# Nanobody variants against a RelE/ParE family toxin

The target is a type II toxin-antitoxin system RelE/ParE family toxin from Azospirillum.

Target sequence: MKQPRWTQPARNDFLGICEWIEQRNPGAAGIVGRKVLDAVERIGGTPRIGRTGRVPGTRELVVPGLPYIIVYLIDGDGTDDAVAILRIIHGAMRWPDE

Starting nanobody, numbered sequentially along the chain: EVQLLESGGGEVQPGGSLRLSCAASGFTLSRYTMSWYRQAPGKQREWVSTIDYFGDTNYAESVKGRFTISRDNAKNTLYLQMSSLRAEDTAVYYCAKTVHHLSKDGLRIHIYWGQGTLVTVKP

Predicted complex (target, then binder):
């Protein structure tokens, strides 16, 4: 089983999303968090599921039913590809931004 | 040493076609994410198209349906087939090799650039 590795910016993004939601809709953060984690799990099982991203070499997967995009990289030479979760961004957010 | 040499630029009338080539040396082109960028006079360099090592491609919205990125692994050469050219496509076009530096702190990229080839679409 290939388990995606999380960068620190991706962890920060995930936690920030959950905190933002909890402050505005208590109880919803768990549901949103689970949907994000399920999408990450799908990437681990099928790494090419996301579209090629605007940043060369990255891929992007829209979280079903939510306005969040998981930005990730398949790190490897095609033999034992490892997935790294780079960012989790809101679809309206400018990325990559300075 | 990584070297990228673009060719195939020139002058063309609107609606015309050109094929750009990028001969790579010092690395195996098919093992890397390869891209075309362009820079019009007075503007920032902008992304045009990418082919990753799986062979999956992507295009800037402004060129979708008109440009096709491809590669010939036996010749270690990247191509950009341009058709239905417009005045706004006038730019210096650059071949680019993208190298990812992934750490726990995130992704940093380094781009190796070619020298560029000028494409001019006459008004």
């Amino acid at each position: 089983m290939k388990q995606p590795r999380w960068t620190q910016p991706a962890r920060n993004d995930f936690l920030g999303i959950c905190e933002w939601i909890e402050q505005r809709n208590p109880g919803a953060a768990g549901i949103v968090g689970r949907k994000v984690l399920d999408a990450v799990e799908r990437i681990g099982g099928t790494p090419r599921i996301g579209r090629t991203g605007r940043v060369p070499g990255t891929r992007e997967l829209v979280v079903p039913g939510l306005p969040y995009i998981i930005v990730y990289l398949i790190d490897g030479d095609g033999t034992d590809d490892a997935v790294a979760i780079l960012r989790i961004i809101h679809g309206a957010m400018r990325w990559p931004d300075e | 040493e990584v070297q990228l040499l673009e060719s195939g630029g020139g002058e063309v009338q609107p609606g015309g076609s050109l094929r750009l080539s990028c001969a790579a040396s010092g690395f195996t082109l098919s093992r890397y994410t390869m891209s075309w960028y362009r820079q019009a006079p007075g503007k920032q360099r902008e992304w045009v198209s990418t082919i990753d090592y799986f062979g999956d491609t992507n295009y800037a919205e402004s060129v979708k349906g008109r440009f096709t990125i491809s590669r010939d692994n036996a010749k270690n050469t990247l191509y950009l087939q341009m058709s239905s050219l417009r005045a706004e496509d006038t730019a210096v076009y650059y071949c680019a090799k993208t190298v990812h530096h992934l750490s726990k702190d995130g992704l940093r990229i380094h781009i190796y650039w070619g020298q560029g080839t000028l494409v001019t679409v006459k008004p």

All structures and binding effects here are computed, not measured.

## Mutant 1

Q: Is D to L at position 56, in the binder's CDR2, expected to enhance or reduce affinity?

A: It is expected to reduce it. Binder D56 forms salt bridges with target R48 and R59, whereas the mutant has no reliable pose. Leucine cannot pair with either arginine, which probably explains the loss. The starting design remains the incumbent.

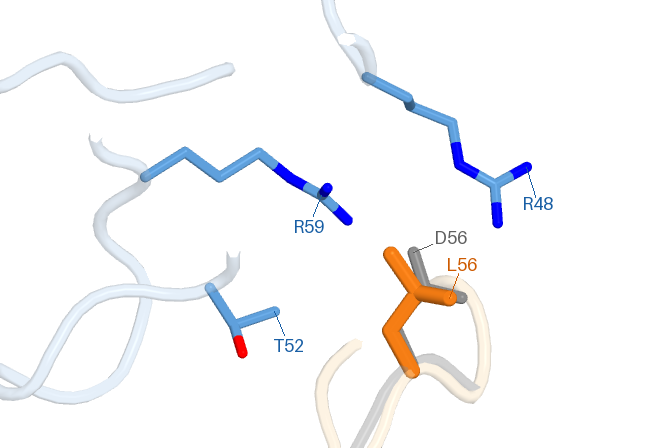
D to L at position 56, overlaid on the earlier pose, with the old side chain gray, the new one orange and target R48, T52 and R59 blue. The close-ups each come from a single predicted structure, whose polar contacts are dashed; a bond that most other predictions lack is treated as absent in the text.

## Mutant 2

Q: Up, down or flat: where does H to M at position 100, in CDR3, send predicted binding?

A: Down. Binder H100 hydrogen-bonds to the backbone of target P56 and rests against G57 and L73. With methionine, the binder's placement becomes uncertain, plausibly because this flexible side chain has no hydrogen-bond donor.

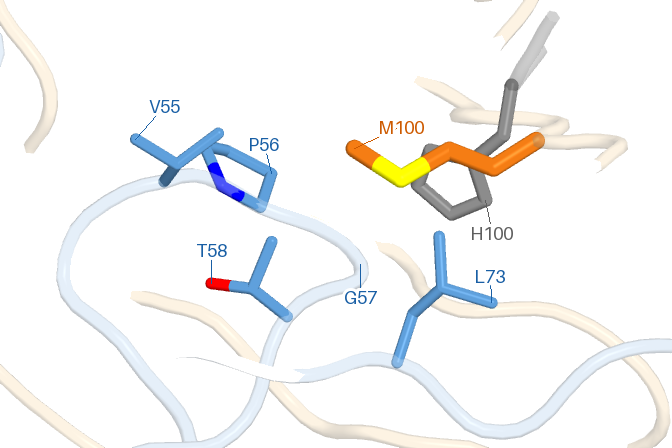
H to M at position 100, with target V55, P56, G57, T58 and L73.

## Mutant 3

Q: Could you assess whether S to T at position 103, in CDR3, makes a better or a worse predicted binder?

A: A worse one. Binder S103 only grazes target T7, yet the mutant finds no convincing pose. The contacts do not explain this, though threonine's branching may disturb the loop.

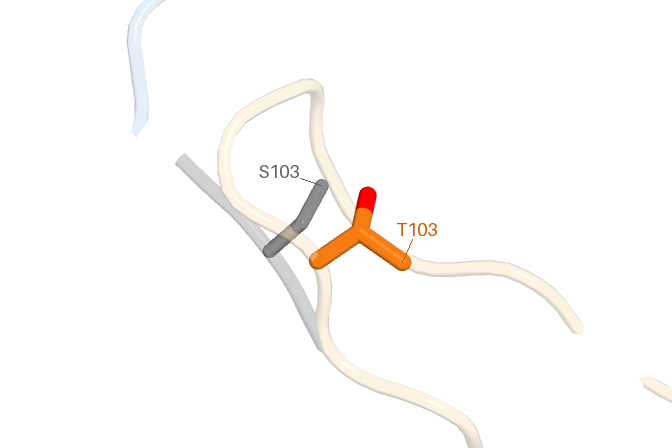
S to T at position 103, with no target residue near enough to draw.

## Mutant 4

Q: Is G to R at position 106, in CDR3, expected to be affinity-enhancing or affinity-reducing?

A: Expected to be reducing. Binder G106 lightly touches target T7 and P9, and the mutant cannot be placed with confidence. The loop may need glycine's flexibility or lack room for arginine.

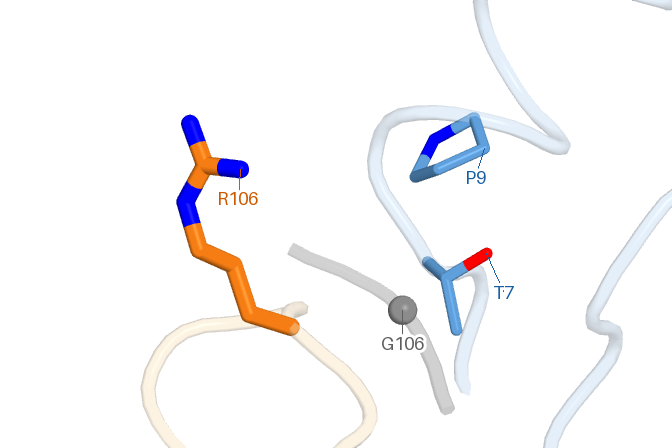
G to R at position 106, with target T7 and P9.

## Mutant 5

Q: Does predicted binding go up, go down or stay flat with L to V at position 102, in CDR3?

A: Up, and this mutant becomes the incumbent. Binder L102 lies against target D75 and A84, while valine only brushes target R5, T7, L73, A84 and L86. These lighter contacts do not readily explain the gain, but a shorter nonpolar side chain may let the loop sit more comfortably.

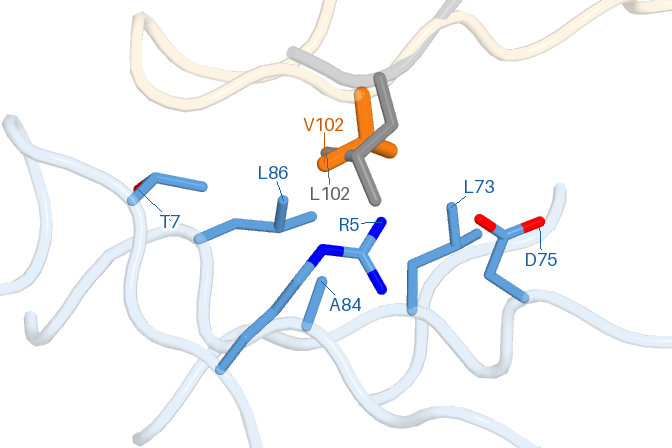
L to V at position 102, with target R5, T7, L73, D75, A84 and L86.

## Mutant 6

Q: Would you expect a better or a worse binder from K to D at position 104, in CDR3?

A: A better one is predicted. Both residues make a backbone-to-backbone hydrogen bond with target Q8, but aspartate adds a salt bridge to R11, in a target helix. Offering that arginine an opposite charge is the likely benefit. The incumbent now carries V102 and D104.

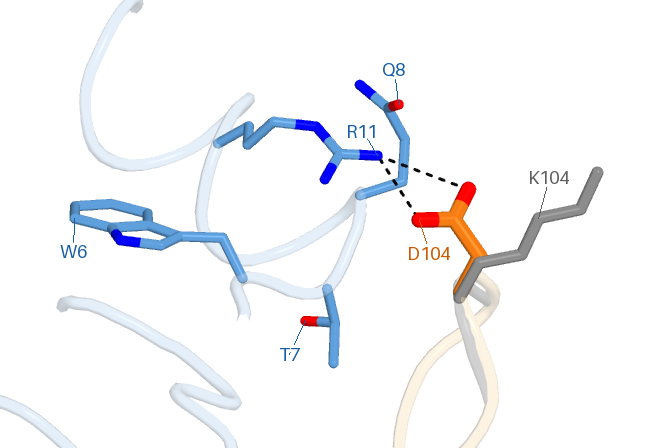
K to D at position 104, with target W6, T7, Q8 and R11.

## Mutant 7

Q: Is D to H at position 104 expected to strengthen or weaken binding?

A: Expected to weaken it. Histidine keeps the backbone bond to target Q8, adds another hydrogen bond to it and leans against it, but loses the salt bridge to R11. The charge pair appears to be worth more than these additions, and binder D104 stays.

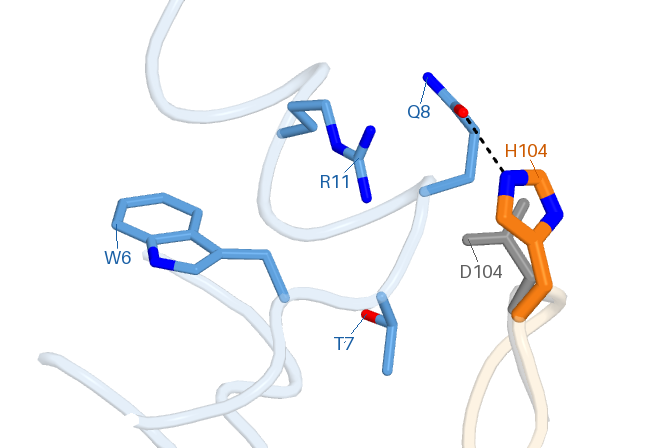
D to H at position 104, with target W6, T7, Q8 and R11.

## Mutant 8

Q: Up, down or flat: how does V to W at position 102 affect modelled binding?

A: Sharply down. In the incumbent, V102 now sits against target L86. Tryptophan instead presses on target R5, L73, D75 and A84 and hydrogen-bonds to D75, while binder Y53 gains packing against target G78. More contact is not necessarily a better fit: with valine also ahead of leucine, this site seems to prefer a compact side chain.

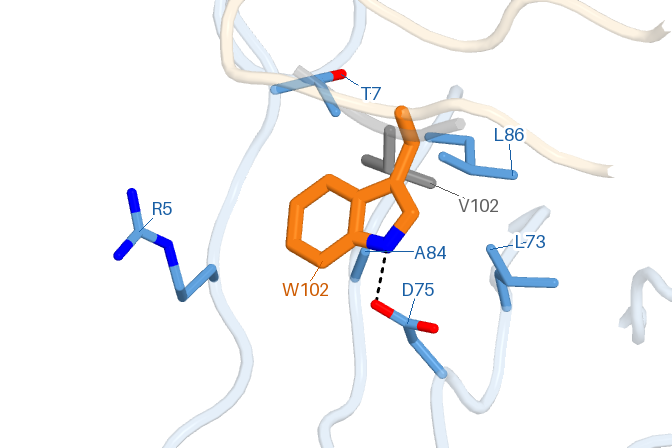
V to W at position 102, with target R5, T7, L73, D75, A84 and L86.

## Mutant 9

Q: Could you judge whether Y to L at position 53, with V to E at position 102, gives a better or a worse predicted binder?

A: A far worse one, with no dependable pose. In the incumbent, CDR2's Y53 skims target G76 and G78, and V102 meets target L86. A charge beside that leucine could be costly, but the two changes cannot be judged separately.

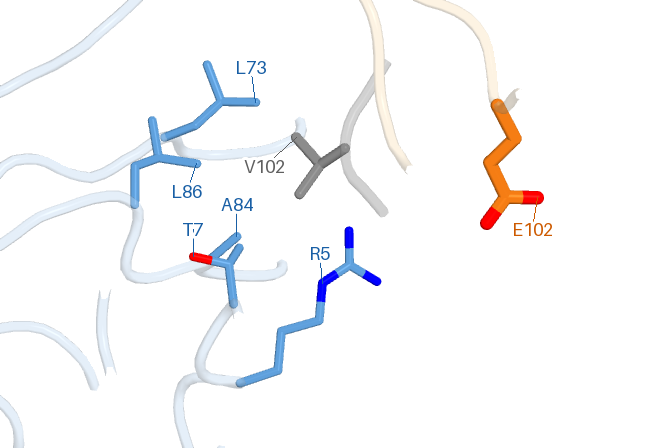
V to E at position 102, overlaid on the earlier pose, with target R5, T7, L73, A84 and L86.

## Mutant 10

Q: Is S to L at position 35, in CDR1, expected to raise or lower affinity?

A: Expected to lower it greatly. Binder S35 just reaches target P56, and the mutant lacks a well-defined pose. Leucine may crowd a proline already surrounded by binder T33, T50 and H100.

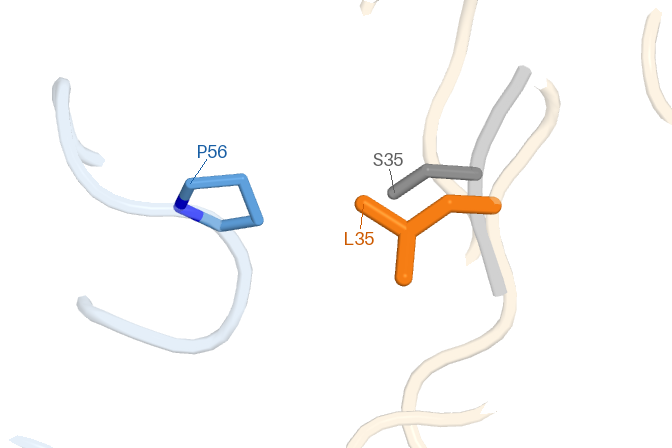
S to L at position 35, with target P56.

## Mutant 11

Q: Is computed binding up, down or flat after H to L at position 100?

A: Far down. Leucine preserves the packing against target G57 and L73, and binder I109 gains contact with target V55, but the hydrogen bond to the target's P56 backbone disappears. Together with the methionine result, this suggests that nonpolar packing cannot replace histidine's bond.

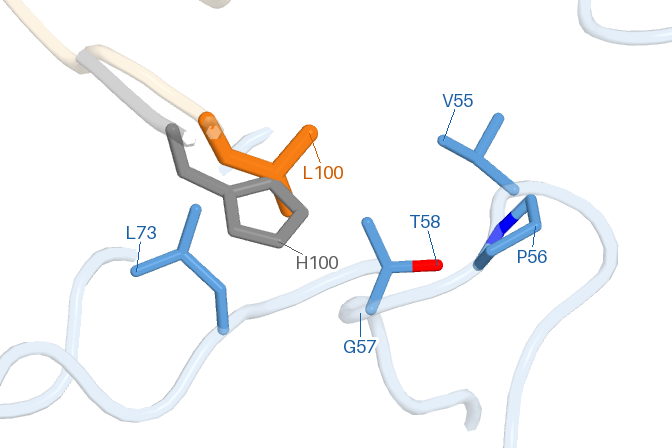
H to L at position 100, with target V55, P56, G57, T58 and L73.

## Mutant 12

Q: Would you predict a better or a worse binder from V to Q at position 102 plus L to V at position 107?

A: A much worse one is predicted. Both of the incumbent's CDR3 residues rest on L86, in a target strand, and the mutant has no trustworthy placement. Making one polar and shortening the other may undo this hydrophobic contact, though either change could dominate.

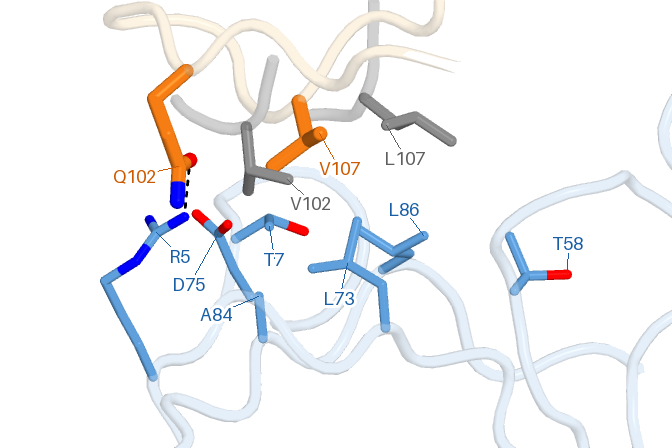
V to Q at position 102 and L to V at position 107, with target residues including L73, A84 and L86.

## Mutant 13

Q: Are R to M at position 31 and G to Y at position 106 together expected to enhance or reduce affinity?

A: Expected to reduce it substantially, leaving the pose unresolved. Binder R31, in CDR1, has no consistent target contact, while G106 lies close to target T7 and P9. Trouble with bulk at 106 would fit the arginine result, but the change at 31 may contribute.

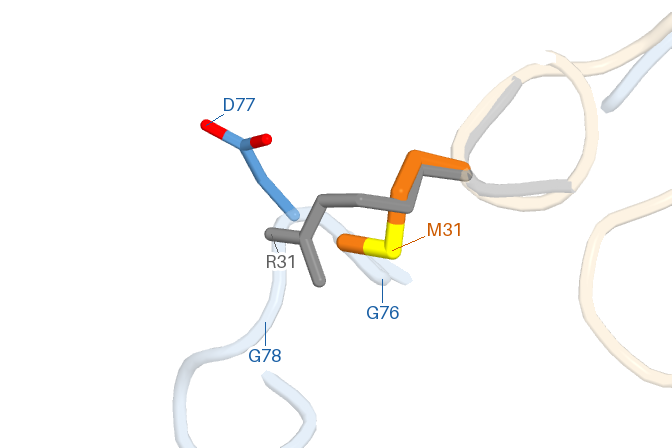
R to M at position 31, overlaid on the earlier pose, with target G76, D77 and G78.

## Mutant 14

Q: Up, down or flat: what do H to F at position 100 and D to K at position 104 do to predicted binding?

A: Steeply down, with no credible pose. Phenylalanine keeps a ring but cannot donate histidine's hydrogen bond to target P56, and lysine gives up the salt bridge to target R11. Both losses probably matter, in unknown proportions.

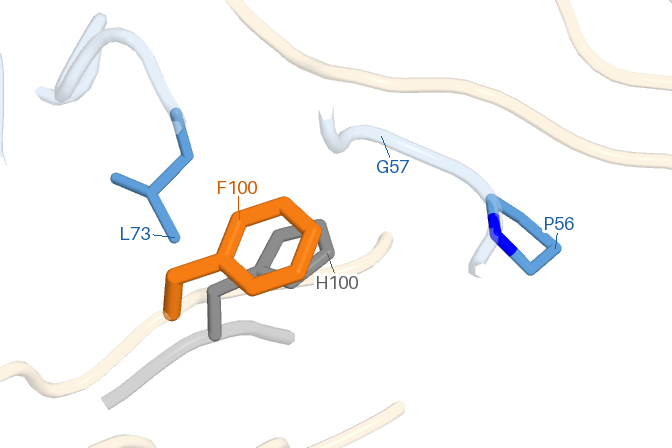
H to F at position 100, with target P56, G57 and L73.

## Mutant 15

Q: Could you assess whether D to W at position 56, with D to S at position 104, makes a better or a worse predicted binder?

A: A far worse one, whose placement is uncertain. The binder loses the aspartates that pair with target R48 and R59 at one site and R11 at the other. The result fits the earlier single changes, although tryptophan's bulk may also hurt.

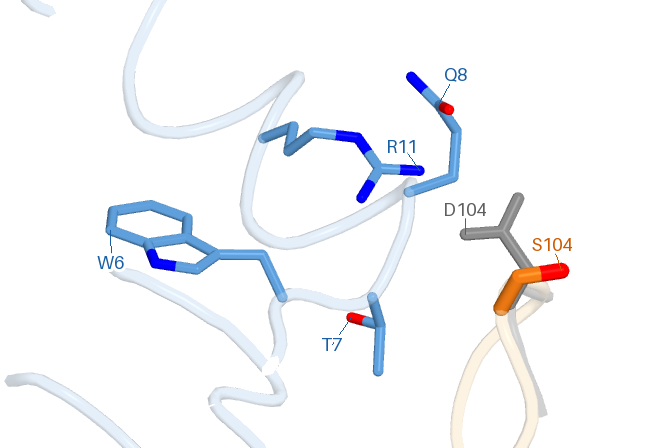
D to S at position 104, with target W6, T7, Q8 and R11.

## Mutant 16

Q: Are T to Y at position 50 and Y to H at position 53, both in CDR2, expected to be affinity-enhancing or affinity-reducing?

A: Expected to be strongly enhancing, and this mutant becomes the incumbent. Binder Y50 keeps threonine's contact with target P56, reaches T52 and hydrogen-bonds to the G53 backbone. Its long ring and hydroxyl seem well suited to spanning this target loop. Binder H53 hydrogen-bonds to the backbone of target G76, which Y53 bonds in the starting design but only skims in the previous incumbent.

Their neighbors adjust too. Binder D56 adds packing against target R59, binder T57 gains a backbone hydrogen bond with target T52, and binder N58 trades a bond to that threonine's side chain for one to its backbone. Neither change is tested alone, so the credit belongs to the pair.

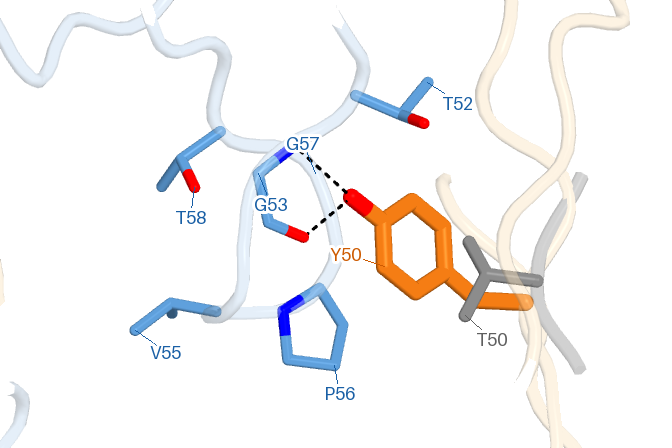
T to Y at position 50, with target T52, G53, V55, P56, G57 and T58.

## What this target wants from a binder

Mutant 16 is the best design overall and is predicted to bind far better than the start. It carries T to Y at position 50, Y to H at position 53, L to V at position 102 and K to D at position 104.

Final sequence: EVQLLESGGGEVQPGGSLRLSCAASGFTLSRYTMSWYRQAPGKQREWVSYIDHFGDTNYAESVKGRFTISRDNAKNTLYLQMSSLRAEDTAVYYCAKTVHHVSDDGLRIHIYWGQGTLVTVKP

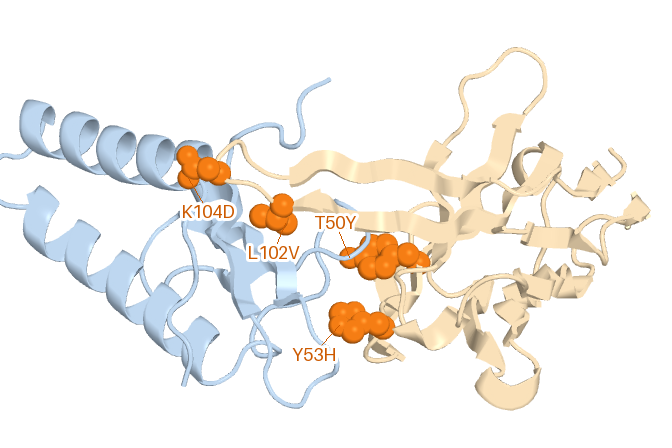
The final complex, with the target pale blue, the binder pale orange and side chains that differ from the start as orange spheres.

The predictions favor acidic side chains opposite the target's arginines. In the confidently modelled final interface, binder D52 pairs with target R59, binder D56 with target R48 and R59, and binder D104 with target R11.

Along the target's loops, they favor rings that can hydrogen-bond to backbone: histidine at binder position 100, and Y50 together with H53. Binder T33, T57 and N58 add contacts around target T52 to G57, while binder F54 lies against target R48 and I74. Over target L86, the favored arrangement is nonpolar, with the binder's compact V102 alongside L107.

The predictions argue against removing the negative charge at binder position 56 or 104, putting a nonpolar residue at 100, or enlarging S35, V102, S103 or G106. Even a position that makes little contact may need to stay small.